# A nanobody against a helical surface of a DUF2605 protein

The surface that the nanobody covered on its target, a DUF2605 domain-containing protein from Cyanobacteriota, was mostly helical, with aliphatic and aromatic side chains set among polar and acidic ones. All structures and outcomes here were computed, and no judgment of binding was tested by experiment.

Target sequence: MPPDHPDNEADTQATLLAQVLSPLLDDFQYWFQRSLTLLEAGPLQGTSAEDQAKLLTRVQQAMAETQTAASLLAVTDGQVGVDPAQVMHWHALVAECWVVARRHRSLSS

Starting nanobody: QLQLVESGGGLVQAGGSMRLSCAASRNSFFIQMGWHRQAPGKQRELVAKIVRERTTYADSVKGRFTISRDNTKNTVYLQMNSLKVEDTAVYYCAAVPIDMLRKYWGQGTQVTVSS

Computed backbone of the complex, before any changes:
């Protein structure tokens, strides 16, 4: 067992949520915003118009969800977290957006 | 129980480089992994952490240390360049699972930088 040495703050769940969830939500919002910019700029190479429109809708919904989660975390001083399943969903969606972006870039270069 | 195992520490001359590794004993999804250090007579301090893909560094190591991770192996690395005597410490790996219920710590690895 490592020494019970605190980092800068106590290792409670509320502290962990503030230290981990807050920057994680910022990271999701950053990548979702970049994805929205790409998806709204024009037709993507390697992705059908139908699939592009569906992805855009899913990213818009995820952006709203992460903004809501960030607001709740802030208003409750780290007392309200997010279901791990939801975090996994956002993580997978960012990865999907990266695949689409990479495919577009490789076919456009 | 889940254990984090550090490796790569040892003795190095000032100006040198060293790479630390930390691997989890089981497959688990960690939303955050990082490195802390504790020098003799000092409190443990954050060195670097990565939350998904976002990195954060202590001011004292910016530009010299680089954190990275291999998500397929639940392994985090710390590349330490331009080492200074004041970097001498026990370095601890830390990880937070996706449920964020607790933080797991490794047993630590000694890094000694000689002049």
């Amino acid at each position: 067992m490592p020494p019970d040495h605190p980092d800068n703050e106590a290792d409670t769940q509320a502290t962990l949520l503030a230290q981990v969830l807050s920057p994680l939500l910022d990271d999701f919002q950053y990548w979702f915003q970049r994805s929205l910019t790409l998806l709204e700029a024009g037709p993507l190479q390697g992705t059908s118009a139908e699939d592009q429109a569906k992805l855009l809708t899913r990213v818009q919904q995820a952006m709203a969800e992460t903004q809501t989660a960030a607001s709740l975390l802030a208003v409750t001083d780290g007392q309200v977290g997010v279901d791990p399943a939801q975090v996994m969903h956002w993580h997978a969606l960012v990865a999907e957006c990266w695949v689409v972006a990479r495919r577009h870039r490789s076919l456009s270069s | 129980q889940l254990q984090l195992v550090e490796s790569g520490g040892g003795l190095v001359q000032a100006g040198g480089s060293m790479r630390l590794s930390c691997a989890a004993s089981r497959n688990s999804f960690f939303i955050q992994m990082g490195w802390h250090r504790q020098a003799p007579g000092k409190q443990r301090e954050l060195v670097a952490k990565i939350v998904r893909e976002r990195t954060t560094y202590a001011d004292s190591v910016k530009g010299r240390f680089t954190i990275s991770r291999d998500n397929t192996k639940n392994t985090v690395y710390l590349q330490m360049n331009s080492l200074k005597v004041e970097d001498t410490a026990v370095y601890y790996c830390a990880a937070v699972p996706i449920d964020m219920l607790r933080k797991y710590w490794g047993q630590g690895t000694q890094v000694t930088v000689s002049s």

Residues are numbered sequentially along each chain, without an antibody numbering scheme. Each design was made from, and compared with, the best so far, called the current lead.

## 1. Positions 31 and 98

The binder received tyrosine in place of Ile31 in CDR1 and phenylalanine in place of Ile98 in CDR3. Ile31 had touched target Leu24, and Ile98 target Pro84, Val87 and Met88. The modelled interface deteriorated, and no reliable pose emerged. The rings may have been too bulky, though neither could be blamed individually.

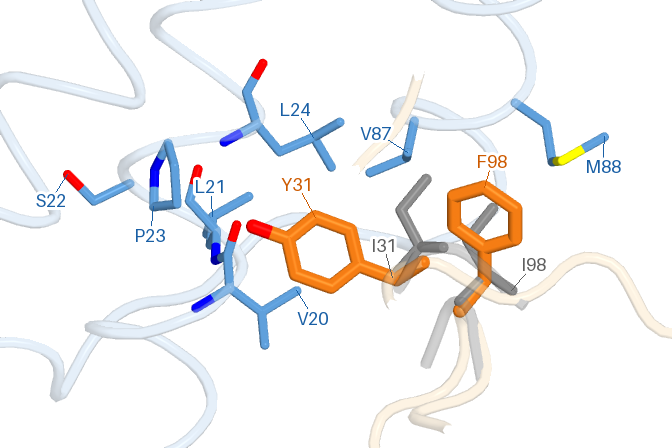
Tyr31 and Phe98 are overlaid on the earlier pose near target Leu24, Val87 and Met88, with old side chains gray, new ones orange and target residues blue. These views use one predicted model apiece and draw its polar contacts as dashes; a bond that most other predictions lack is treated as absent in the text.

## 2. Position 31

Leucine in place of Ile31 reshaped the side chain resting on target Leu24. This was predicted to destabilize the complex, and the binder's placement became uncertain. Since the two residues are hydrophobic isomers, the position of the branch probably mattered.

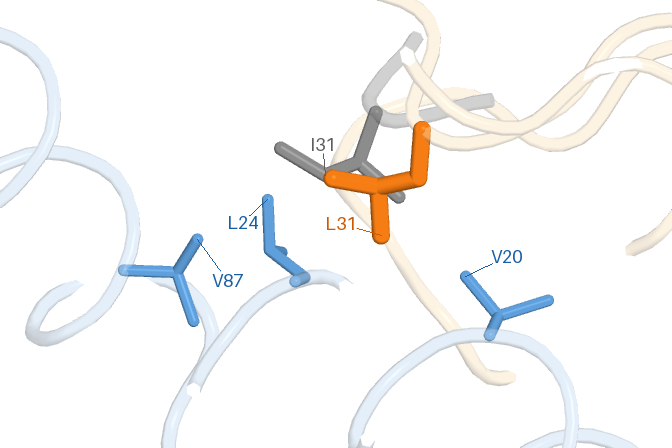
Leucine in place of Ile31 appears with target Val20, Leu24 and Val87.

## 3. Position 100

Aspartate in place of Met100 altered a CDR3 residue that lay against target Leu17, Val20 and Leu21. The modelled interface deteriorated, leaving no dependable pose. A carboxylate would probably have shed water on this nonpolar patch without finding a compensating partner.

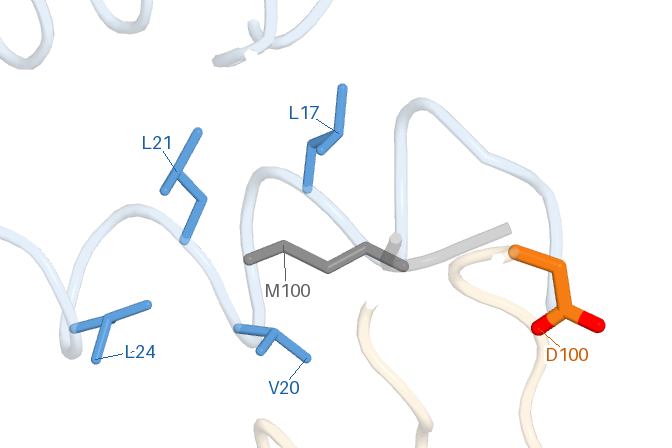
Aspartate in place of Met100 is overlaid on the earlier pose beside target Leu17, Val20 and Leu21.

## 4. Position 103

This design had leucine in place of Lys103, a CDR3 neighbor of target Leu16. The modelled interface improved greatly, making this the current lead.

Leu103 only grazed Leu16, but the binder shifted. Its Ile98 gained target His91, and its Leu101 gained Pro84 and Val87. Binder Phe29, Arg44 and Arg52 lost their packing against target Met88, His5 and His91, respectively. Removing a charge beside a hydrophobic surface may have let CDR3 settle more favorably.

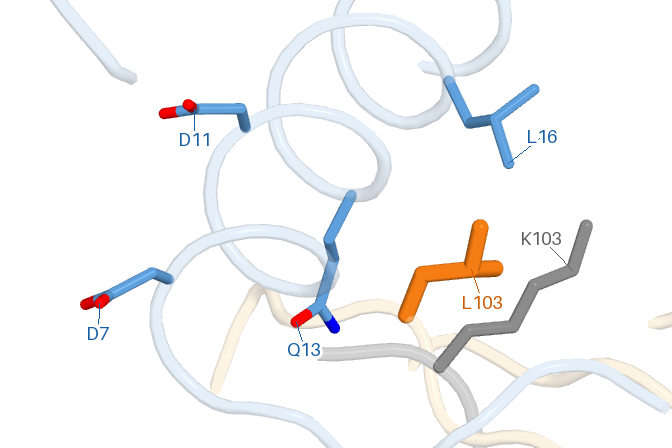
Leucine in place of Lys103 is shown with target Asp11, Gln13 and Leu16.

## 5. Positions 52 and 99

Lysine in place of Arg52 in CDR2 came with serine in place of Asp99 in CDR3. Arg52 had formed a salt bridge with target Asp27 and leaned on Phe28 and Val94, while Asp99 had brushed target Pro84 and Met88. The pair was predicted to destabilize the complex severely, and no pose could be trusted. Lysine kept the charge but lacked arginine's flat, hydrogen-bonding guanidinium group, a possible cost that could not be separated from that of the serine.

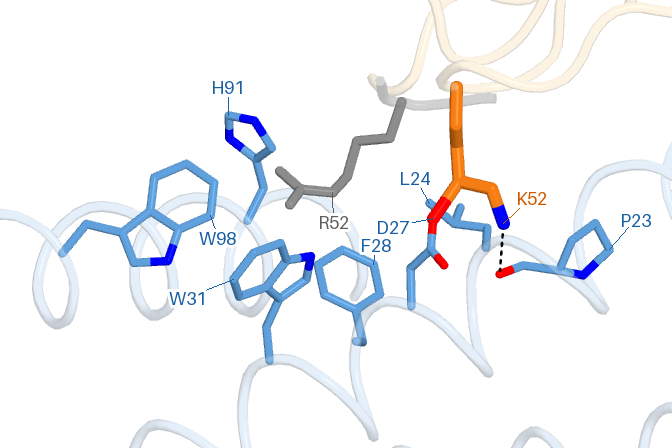
Lysine in place of Arg52 appears among target Asp27, Phe28 and His91.

## 6. Position 99

Leucine in place of Asp99 changed the residue skimming target Pro84 and Met88. The modelled interface deteriorated sharply, with no reliable arrangement of the chains. Such faint contacts did not explain the loss; the aspartate may have supported the loop's shape or its exposure to water.

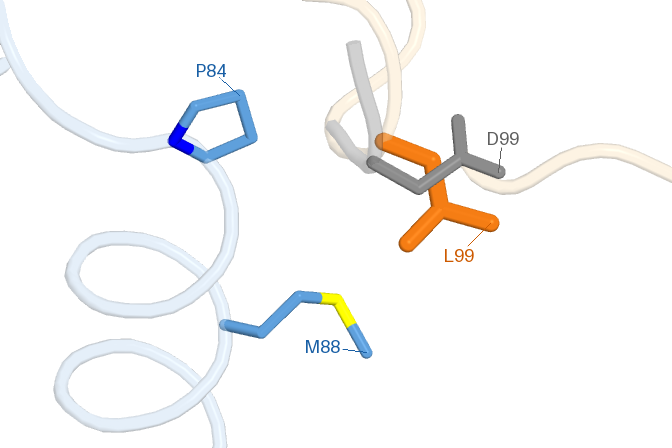
Leucine in place of Asp99 is drawn with target Pro84 and Met88.

## 7. Position 101

Valine in place of Leu101 shortened a CDR3 side chain touching target Val82, Pro84 and Val87. The modelled interface was essentially unchanged, and the current lead stayed. Valine still reached Pro84 and Val87, suggesting that the Val82 contact was dispensable.

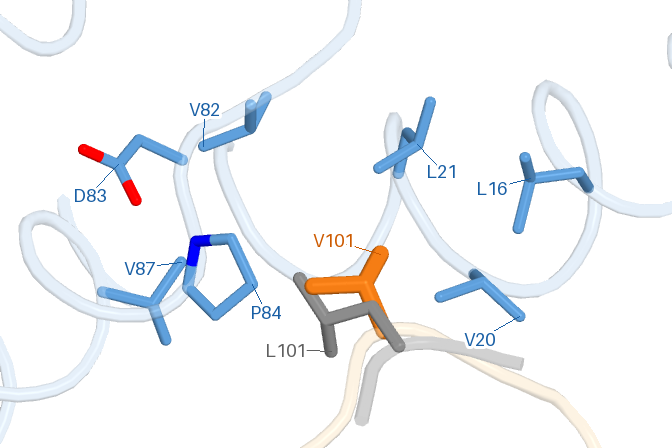
Valine in place of Leu101 is shown beside target Val82, Pro84 and Val87.

## 8. Position 104

Glutamine stood in place of Tyr104, a CDR3 residue without persistent target contact. The mutation was predicted to destabilize the complex strongly, and the pose became indeterminate. Contacts offered no explanation, although the ring may have braced CDR3 against the nanobody's body.

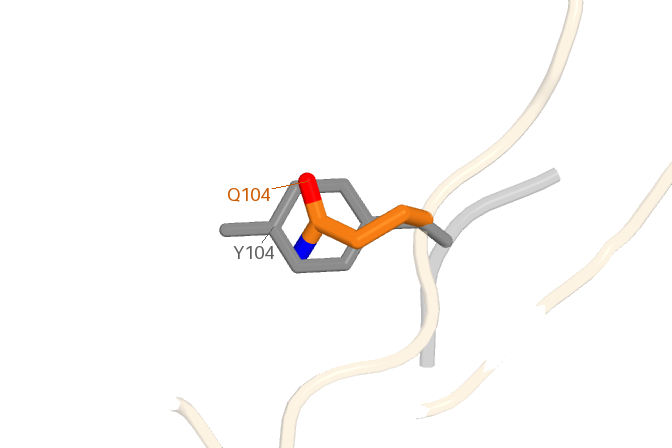
Glutamine in place of Tyr104 is shown, with no target residue near enough to draw.

## 9. Position 56

Tyrosine in place of Thr56 enlarged a CDR2 residue that also lacked steady contact with the target. The modelled interface improved, and this design became the current lead. The tyrosine made no lasting contact either, so any benefit was presumably indirect.

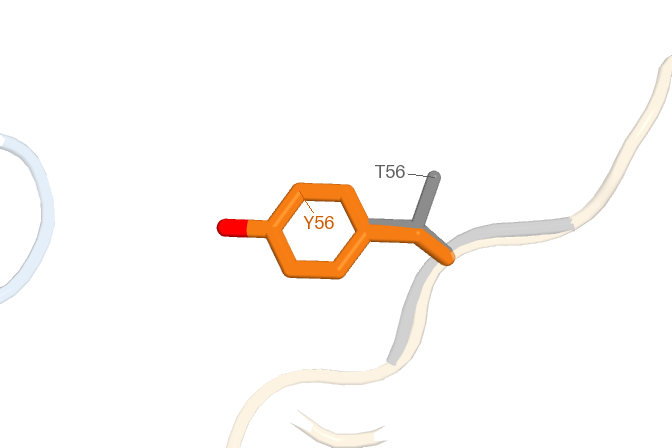
Tyrosine in place of Thr56 is shown with the old binder overlaid on the new pose and no target residue in range.

## 10. Position 100

Serine was put in place of Met100, which by now had no consistent target contact. The modelled interface held level, and methionine was retained. Serine grazed target Pro84; elsewhere, binder Arg44 gained a salt bridge to target Asp4, and binder Arg52 lost contact with target Trp98. This tolerance, unlike the earlier response to aspartate, could reflect the shifted pose or serine's neutrality.

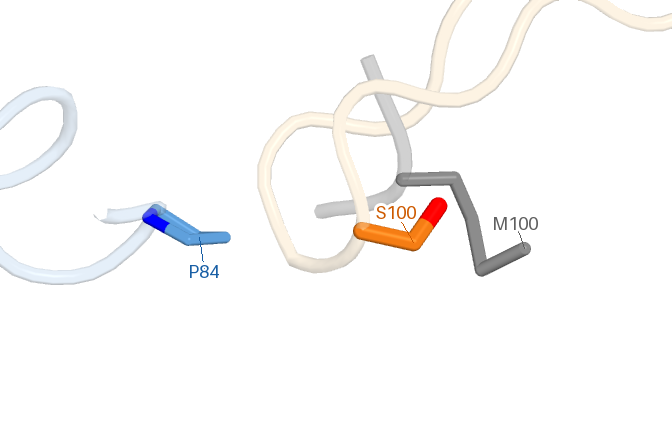
Serine in place of Met100 appears near target Pro84.

## 11. Position 101

Asparagine in place of Leu101 set an amide where leucine had met target Pro84 and Val87. A large deterioration of the modelled interface followed, with no credible pose. Because the smaller valine had been tolerated, polarity was the likelier problem.

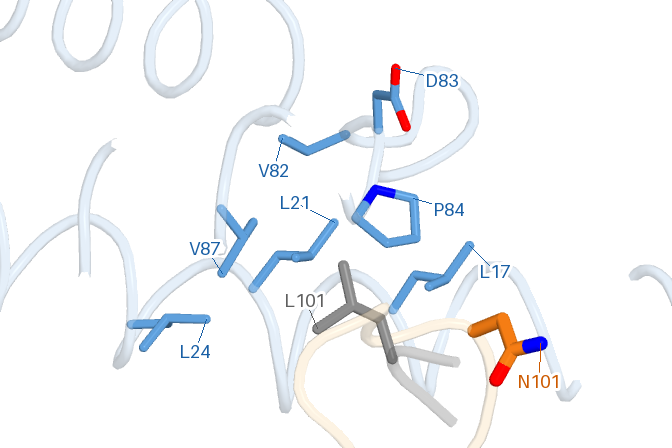
Asparagine in place of Leu101 is overlaid on the earlier pose near target Leu21, Pro84 and Val87.

## 12. Position 54

This design carried tyrosine in place of Arg54, a CDR2 residue that formed a salt bridge with target Asp27 and lay against Tyr30 and Trp31. It was predicted to destabilize the complex greatly, and the binder could not be placed reliably. Tyrosine can pack against aromatic rings, but probably could not make up for the ion pair.

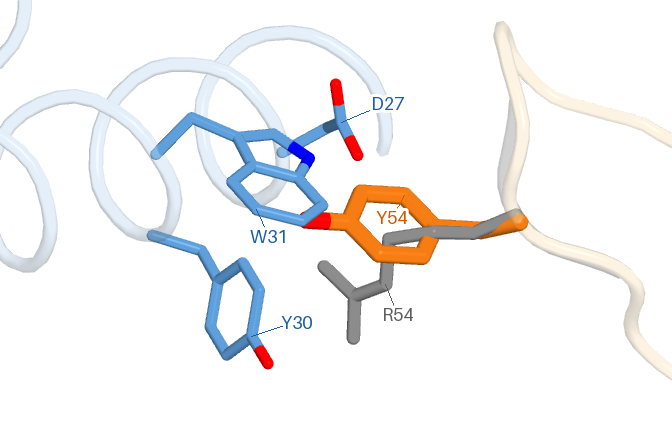
Tyrosine in place of Arg54 is overlaid on the earlier pose beside target Asp27, Tyr30 and Trp31.

## 13. Position 31

Proline was put in place of Ile31, which now touched target Leu24 and His91. The modelled interface deteriorated markedly. Proline kept only Leu24, while binder Ile98 lost target His91 and binder Arg52 lost target Trp98. Its shorter reach and constrained backbone may both have contributed, again suggesting a site fitted to isoleucine's shape.

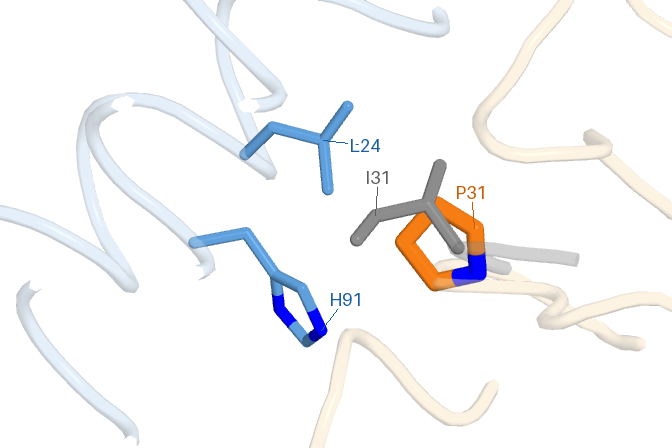
Proline in place of Ile31 is drawn with target Leu24 and His91.

## 14. Position 53

Leucine in place of Glu53 removed a CDR2 charge lying against target Trp98. The mutation was predicted to destabilize the complex. Leucine still touched Trp98, but binder Arg52 no longer did, so the glutamate may have helped to orient its neighbor.

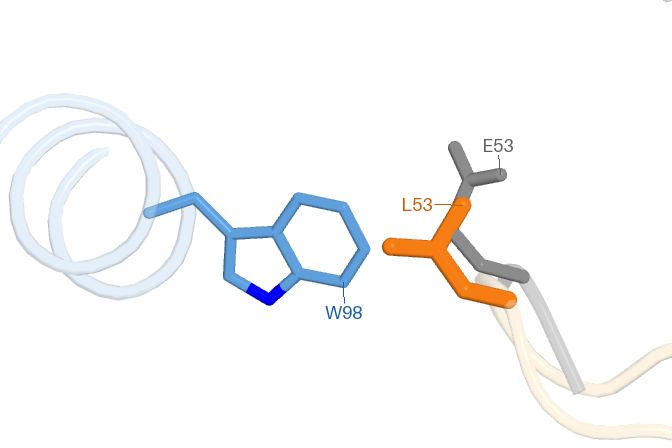
Leucine in place of Glu53 appears beside target Trp98.

## 15. Positions 29 and 96

Tryptophan in place of Phe29 in CDR1 accompanied asparagine in place of Val96 in CDR3. The old residues had touched target His91 and Val20, respectively. The modelled interface improved, and both mutations entered the current lead.

In a shifted pose, Trp29 had no steady target contact and Asn96 remained against Val20. Binder Gln32 gained a hydrogen bond to the backbone of target Gln19 and contact with Leu24. Binder Arg52 exchanged target Leu24 and Phe28 for Trp31, and binder Val51 lost target Pro23. The gain probably came from this reseating, but neither mutation could be credited alone.

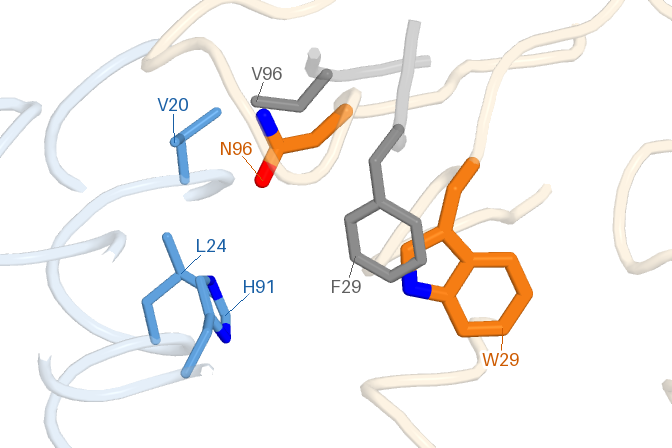
Binder Trp29 and Asn96, replacing Phe29 and Val96, are shown with target Val20, Leu24 and His91.

## 16. Positions 52 and 98

Valine in place of Arg52 was combined with leucine in place of Ile98. Arg52 had paired with target Asp27, hydrogen-bonded to His91 and touched Trp31, Val94 and Trp98; Ile98 had rested on His91. The modelled interface deteriorated severely, and no dependable pose remained. Losing the arginine's network was a plausible cause, though the leucine may have contributed.

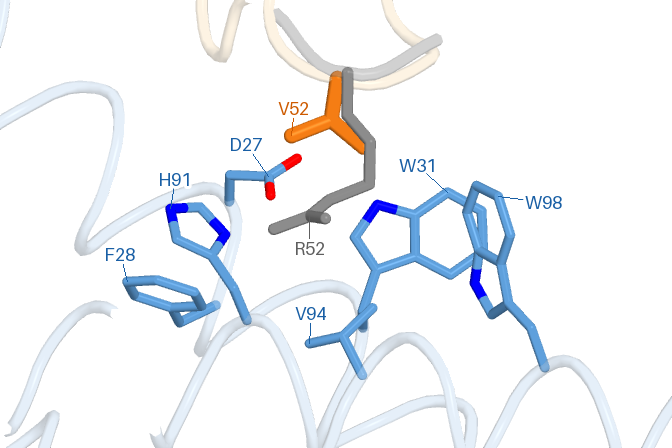
Valine in place of Arg52 is overlaid on the earlier pose among target Asp27, Trp31, His91 and Trp98.

## What the predictions favored

Design 15 ranked best overall, with a modelled interface far better than the starting one. It carried Trp29, Tyr56, Asn96 and Leu103.

Final nanobody: QLQLVESGGGLVQAGGSMRLSCAASRNSWFIQMGWHRQAPGKQRELVAKIVRERTYYADSVKGRFTISRDNTKNTVYLQMNSLKVEDTAVYYCAANPIDMLRLYWGQGTQVTVSS

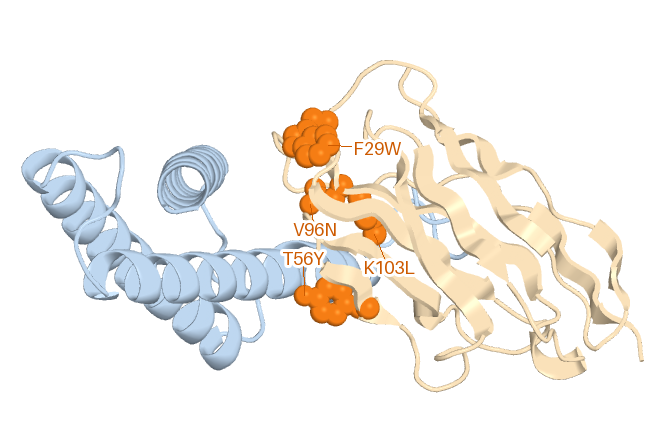
The final complex is shown with the target pale blue, the binder pale orange and side chains that differ from the start as orange spheres.

The predictions favored a charged CDR2, with arginines at binder positions 52 and 54 near target Asp27 and the surrounding aromatic rings, and glutamate at 53 against target Trp98. Elsewhere they favored aliphatic binder residues: isoleucine at 31 against target Leu24 and His91, leucine or valine at 101 against Pro84 and Val87, and leucine at 103, finally against Gln19 and Val20. Binder Gln32 bonded to the target backbone and binder Ile98 met target His91, although neither was varied alone.

The predictions also favored Tyr56, Asp99 and Tyr104 in the binder despite little direct contact, along with Trp29 and Asn96 as a pair. They argued against reshaping position 31, removing the CDR2 charges, or placing polar or charged groups where positions 100, 101 and 103 faced the target's hydrophobic surface.